# Tuning an antibody against AF_1218

The target is AF_1218, an uncharacterized protein from Archaeoglobus fulgidus.

Target sequence: MNGEVESRLRKYLERDKNGLRRELLRVLLEGKKFTTSEIHDILSRRGYSISPRGVSAMVGLISARLGILKTELGEKNRYYLKSEYADLVRKIVEEFE

Starting antibody Fv, with each chain numbered sequentially: VH: QVQLQESGPGLVKPSETLSLTCTVSGFSVSNYALHWVRQAPGKGLEWLGVIYRGGGKEYNTPFTSRLTISVDTSKNQFSLKLSSVTAADTAVYYCARARLSSLLHWGQGTLVTVSS VL: EIVLTQSPDFQSVTPKEKVTITCRASQSLGGQLHWYQQKPDQSPKLLIKHITESVSGIPSRFSGSGSGTDFTLTINSLEAEDAATYYCQQSLGGPATFGQGTKLEIK

All structures and binding effects here are computed estimates, and none has been tested by experiment.

## Heavy CDR3 and the neighboring light chain

Trial 1 combines heavy L100N, light Q32V and light K49N, which are predicted to leave the antibody binding far less tightly. In the starting design, heavy L100 in CDR3 nestles among target R26, R90, V93, E94 and E97. Light Q32 in CDR1 hydrogen bonds to the backbone of target L29, and light K49, in the framework, forms a salt bridge with target E94.

The mutant cannot be placed reliably, so its contacts are unknown. Giving up a hydrophobic side chain, a hydrogen bond and a charge at once is plausibly costly, but no single mutation can be blamed. The starting design remains the current lead.

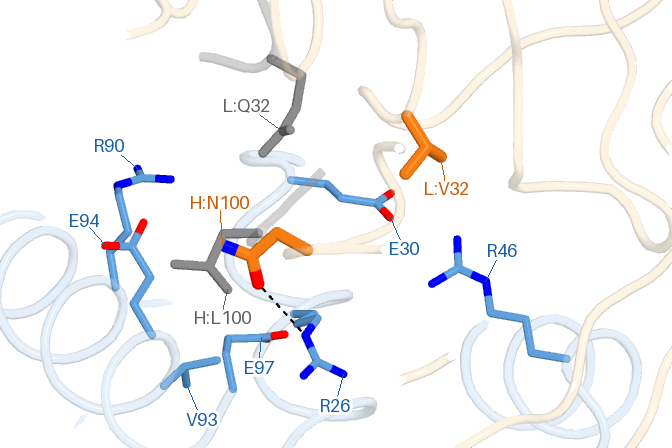
Heavy L100N and light Q32V, with old side chains in gray, new ones in orange, and target residues including R26, E30, R90 and E94 in blue. Only one of the repeated predictions is pictured each time, with dashes for its possible hydrogen bonds; the text goes by what most predictions agree on, which may be fewer bonds.

Trial 2 alters light CDR1 with G30Y, and the modeled grip stays about as it was. The glycine only grazes target L29, E30 and G31, whereas the tyrosine lies against target G31 and K32. Elsewhere, heavy R53 gains a salt bridge to target E23, while heavy L100 loses contact with target V93 and E97. Gains and losses may cancel, and the mutation is not kept.

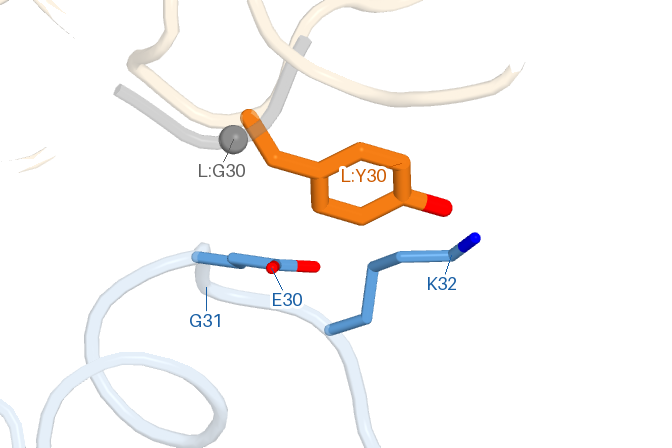
Light G30Y beside target E30, G31 and K32.

With heavy A98E in trial 3, predicted binding appears unaffected. This CDR3 alanine just brushes target E97, and the glutamate finds no lasting partner, although neighboring heavy R99 picks up a salt bridge to target E97. The current lead is unchanged.

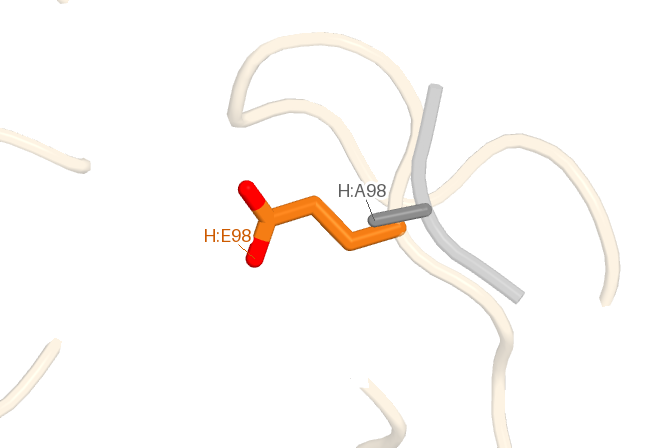
Heavy A98E, with no target residue near enough to draw.

## Heavy CDR2 along target R45 to Y48

Trial 4 makes heavy G54M, which is expected to leave the antibody binding slightly more tightly. Glycine hardly reaches the target here, while methionine rests against G47 and Y48 in a target loop. Its flexible, nonpolar side chain probably covers surface that glycine leaves open. Salt bridges also appear from heavy R53 to target E23 and from heavy R99 to target E97. This design becomes the current lead.

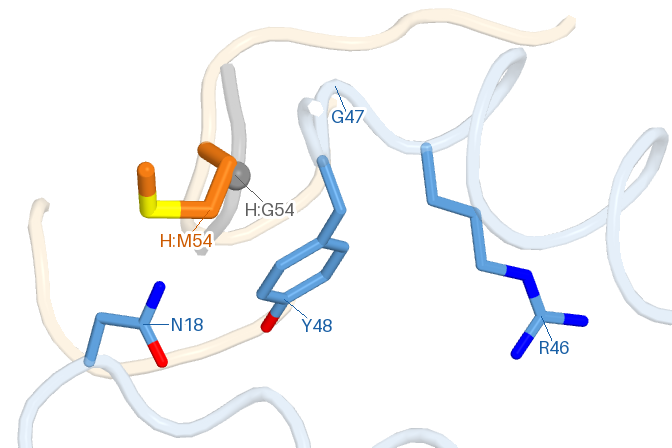
Heavy G54M near target N18, R46, G47 and Y48.

Trial 5 introduces heavy E58D, and the computed grip is essentially unchanged. Heavy E58 pairs with target R45 in the starting design but has no stable contact in the current lead. Aspartate, one carbon shorter, restores that salt bridge, a reminder that an extra ion pair need not bring a net gain. The mutation is not adopted.

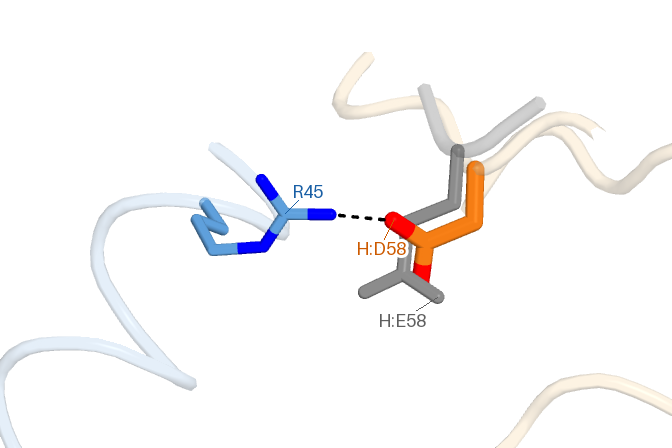
Heavy E58D next to target R45.

## Across the heavy and light loops

With heavy E58D, heavy R99Y and light G30Y together in trial 6, predicted binding appears enhanced. Heavy D58 again pairs with target R45, and light Y30 again covers target G31 and K32. Heavy R99 gives up a hydrogen bond to the backbone of target E94 and a salt bridge to target E97, and the tyrosine leans on both residues instead. Glutamates have carbon stems that a ring can rest against.

The backbone of light G93 also gains a hydrogen bond to target R46, while light Q32 loses its bond to target L29. Two of these mutations made little difference singly, but heavy R99Y is not tested alone, so the credit belongs to the combination. All three enter the current lead.

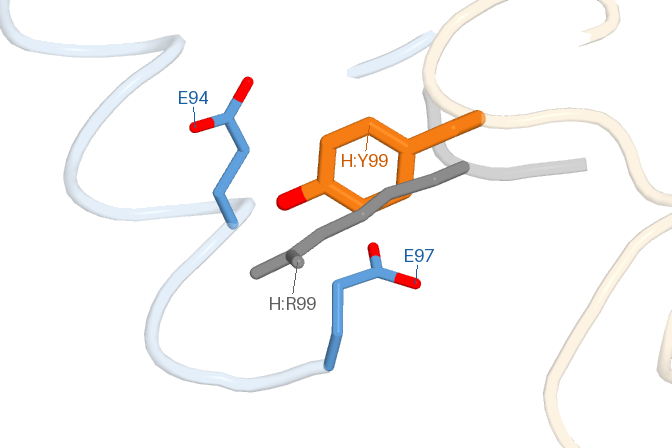
Heavy R99Y beside target E94 and E97.

Trial 7 brings heavy Y99R, light Y30S and light S54L, which are predicted to leave binding about as tight as before. The restored arginine trades the ring's contacts for packing and a salt bridge with target E94. Light S30 no longer reaches target K32 but hydrogen bonds to the backbone of target G31. Light position 54, in CDR2, has no lasting contact either way. New polar contacts may offset the lost rings, and the current lead stands.

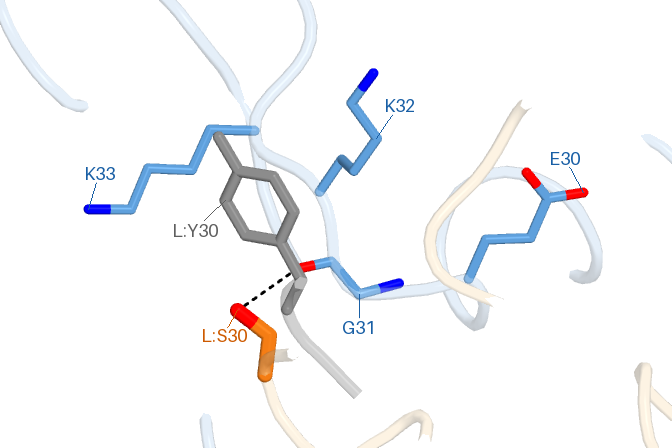
Light Y30S with target E30, G31, K32 and K33.

Trial 8 changes light CDR2 by V55L, leaving the modeled grip much as it was. Neither side chain engages the target steadily, which may explain why the extra carbon matters little. Light E53 loses its salt bridge to target R90, and light Y30 its contact with target G31, at no evident cost. The valine stays.

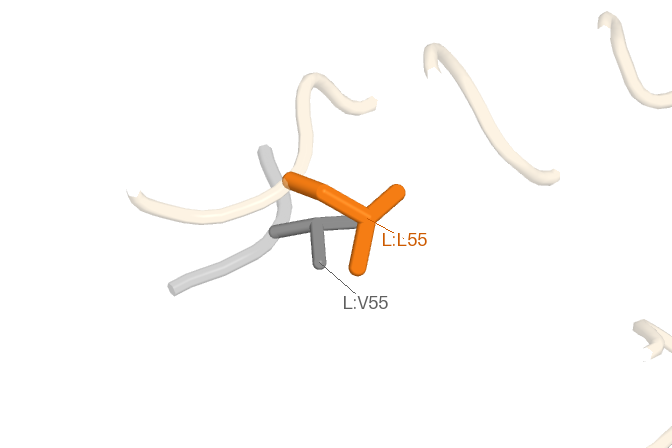
Light V55L, with no target residue close enough to show.

## The heavy chain's nonpolar and aromatic contacts

In the presence of heavy M54L, trial 9, computed binding appears diminished. Leucine meets target G47 and Y48 just as methionine does, so the local contacts do not explain the drop. Farther off, heavy R53 loses a salt bridge to target E97, and heavy L100 loses contact with target R26 and E94. Perhaps the branched leucine seats the antibody differently from the more pliable methionine, which is retained.

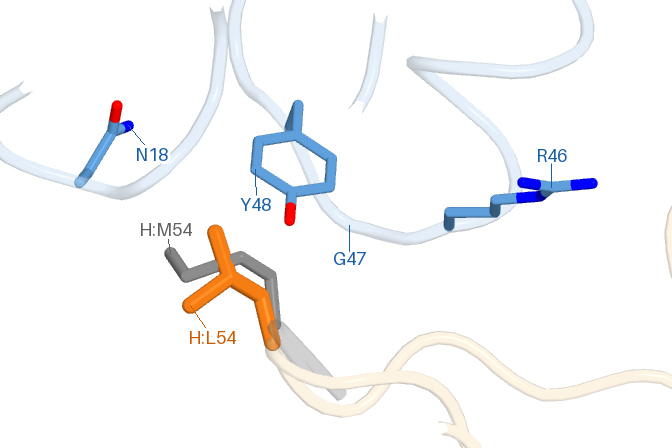
Heavy M54L near target N18, R46, G47 and Y48.

Trial 10, heavy Y32A, is expected to leave the antibody binding slightly less tightly. This CDR1 tyrosine rests on target E97, while alanine makes no stable contact. The small penalty suggests a supporting role for the ring, and the current lead keeps it.

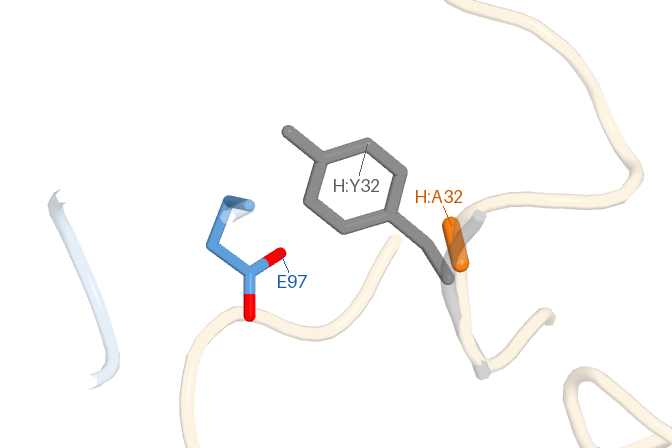
Heavy Y32A beside target E97.

Trial 11 alters heavy CDR3 with L100Y, and the predicted grip is greatly loosened. Leucine sits against target R26, R90 and E94. Tyrosine keeps both arginines but exchanges target E94 for L29, and light Y30 and Q32 lose their packing against target G31 and E30, respectively. A likely reading is that the stems of these charged target residues form a site sized for leucine, and a larger ring disturbs the surrounding fit. Heavy L100 stays.

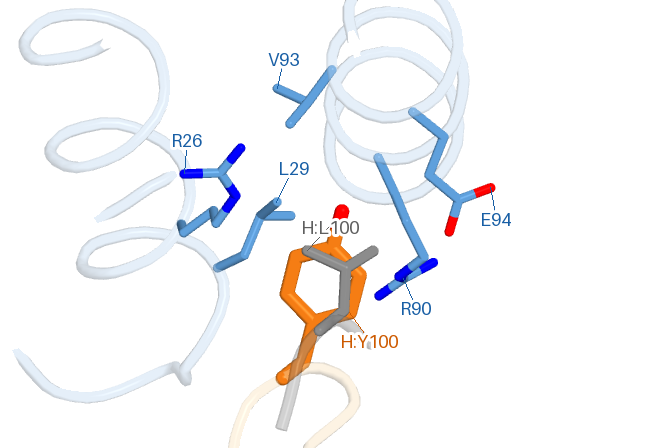
Heavy L100Y among target R26, L29, R90, V93 and E94.

## Light CDR3 and CDR1 around target E30

With light G94Y in trial 12, modeled binding appears sharply diminished. This CDR3 glycine skims target E30 and R46, and tyrosine, for all its size, only brushes target R46. Meanwhile, heavy R53 loses its salt bridges to target E23 and E97 and moves to target N18 and G19. That shift suggests the bulk, or the loss of glycine's backbone freedom, changes how the antibody docks. The mutation is dropped.

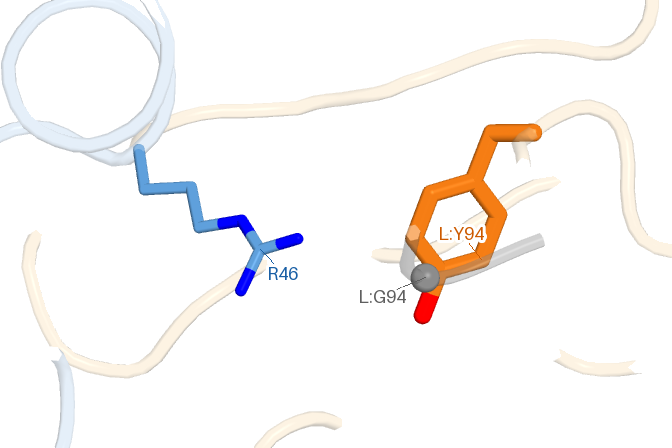
Light G94Y near target R46, with the old binder laid onto the new pose.

Trial 13 combines light Y30Q, Q32F and G94H, which are predicted to leave the antibody binding far less tightly. Light Q30 touches target K32 but no longer G31. Light F32 lies against target E30 and K32, yet its ring cannot supply the hydrogen bond that glutamine makes to the backbone of target E30 in the current lead. Light H94 finds no steady partner, and the backbone hydrogen bond between heavy G56 and target R46 disappears. The three effects cannot be separated, and none of the mutations is kept.

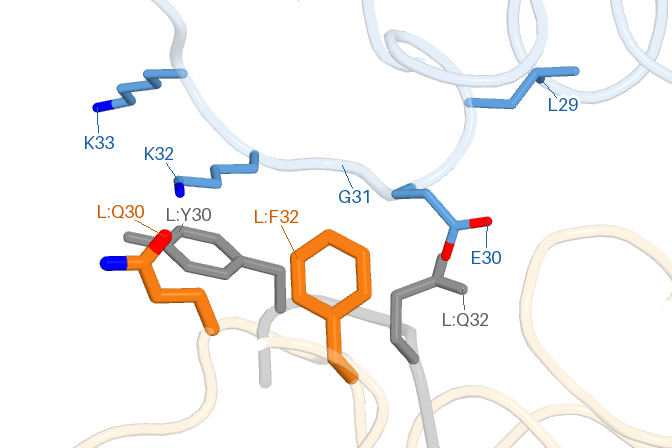
Light Y30Q and Q32F along target L29 through K33.

Trial 14 changes the antibody by light Q32R alone, and its computed grip is much looser. Glutamine both touches target E30 and bonds to its backbone. Arginine might seem a natural partner for that glutamate, but the mutant has no dependable modeled placement. Its length, or repulsion from nearby target K32, could be responsible, though there are no contacts to confirm either. The glutamine remains.

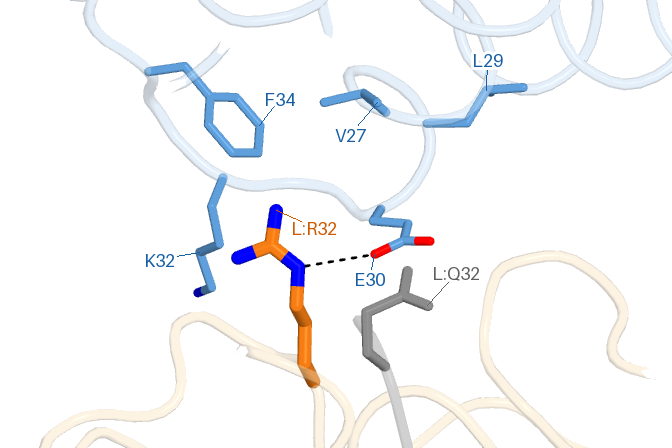
Light Q32R with target V27, L29, E30, K32 and F34.

With light Y30F in trial 15, predicted binding appears diminished. Without its hydroxyl, the ring still meets target G31 but loses K32, and light G93 loses its hydrogen bond to target R46. If a ring sits here, it seems to benefit from a polar tip, although the ties involving glycine and serine suggest that a ring is not essential. The current lead keeps tyrosine.

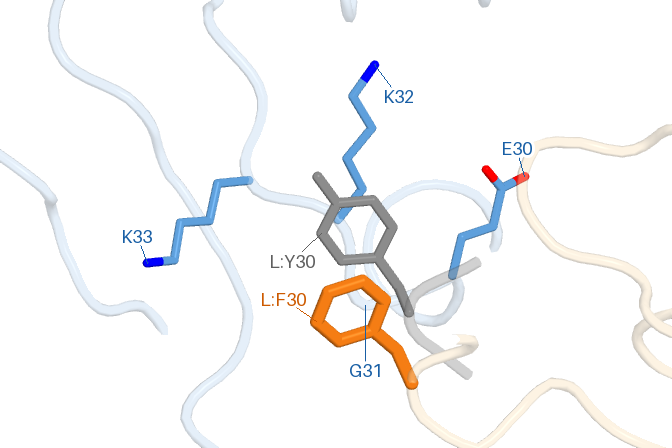
Light Y30F beside target E30, G31, K32 and K33.

## Heavy CDR2 against target R46

Trial 16 makes heavy Y52W, which is expected to leave the antibody binding more tightly. Both rings lie against target R46, and no new partner appears. Tryptophan's broader face may cover the arginine better or offer a stronger cation–π interaction, though the contacts alone do not establish this. The gain comes despite the loss of the hydrogen bond from light G93 to target R46, and the mutation joins the current lead.

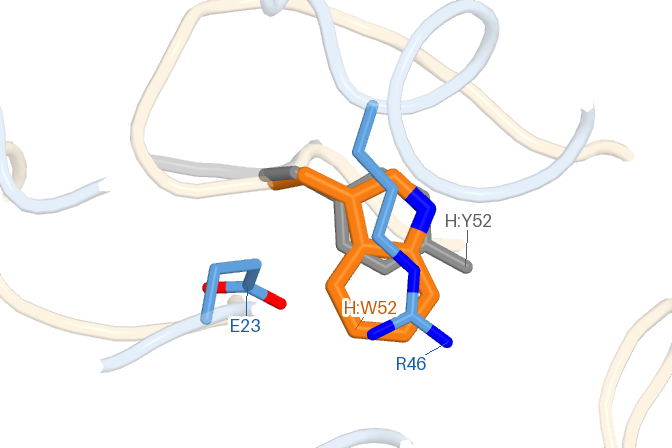
Heavy Y52W with target E23 and R46.

## The whole interface

The best design overall carries heavy Y52W, G54M, E58D and R99Y, plus light G30Y. It is predicted to bind far better than the starting antibody, and its interface is modeled with confidence.

Final sequence: VH: QVQLQESGPGLVKPSETLSLTCTVSGFSVSNYALHWVRQAPGKGLEWLGVIWRMGGKDYNTPFTSRLTISVDTSKNQFSLKLSSVTAADTAVYYCARAYLSSLLHWGQGTLVTVSS VL: EIVLTQSPDFQSVTPKEKVTITCRASQSLYGQLHWYQQKPDQSPKLLIKHITESVSGIPSRFSGSGSGTDFTLTINSLEAEDAATYYCQQSLGGPATFGQGTKLEIK

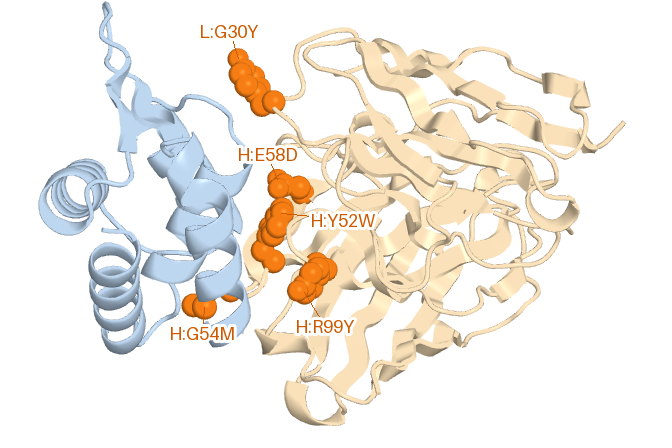
The final complex, with the target in pale blue, the antibody in pale orange, and side chains that differ from the start as orange spheres.

Along target R45 to Y48, the predictions favor a broad aromatic at heavy 52 and a flexible, unbranched nonpolar side chain at heavy 54. Around them, heavy G56 bonds backbone to backbone with target R46, an acid at heavy 58 pairs with target R45, and heavy R53 bridges to target E23 and E97. Among target R26, R90 and E94, they favor leucine at heavy 100, while heavy 99 can be tyrosine or arginine in the combinations tried.

Near target E30 to K32, they favor a neutral, hydrogen-bonding glutamine at light 32, tyrosine over phenylalanine at light 30, and glycine at light 94. They argue against a bulky ring at heavy 100 or light 94, arginine at light 32, leucine at heavy 54 and, more mildly, removing the ring of heavy Y32. Although this target surface is rich in charge, the predictions suggest that fitting its shape matters more than simply adding salt bridges.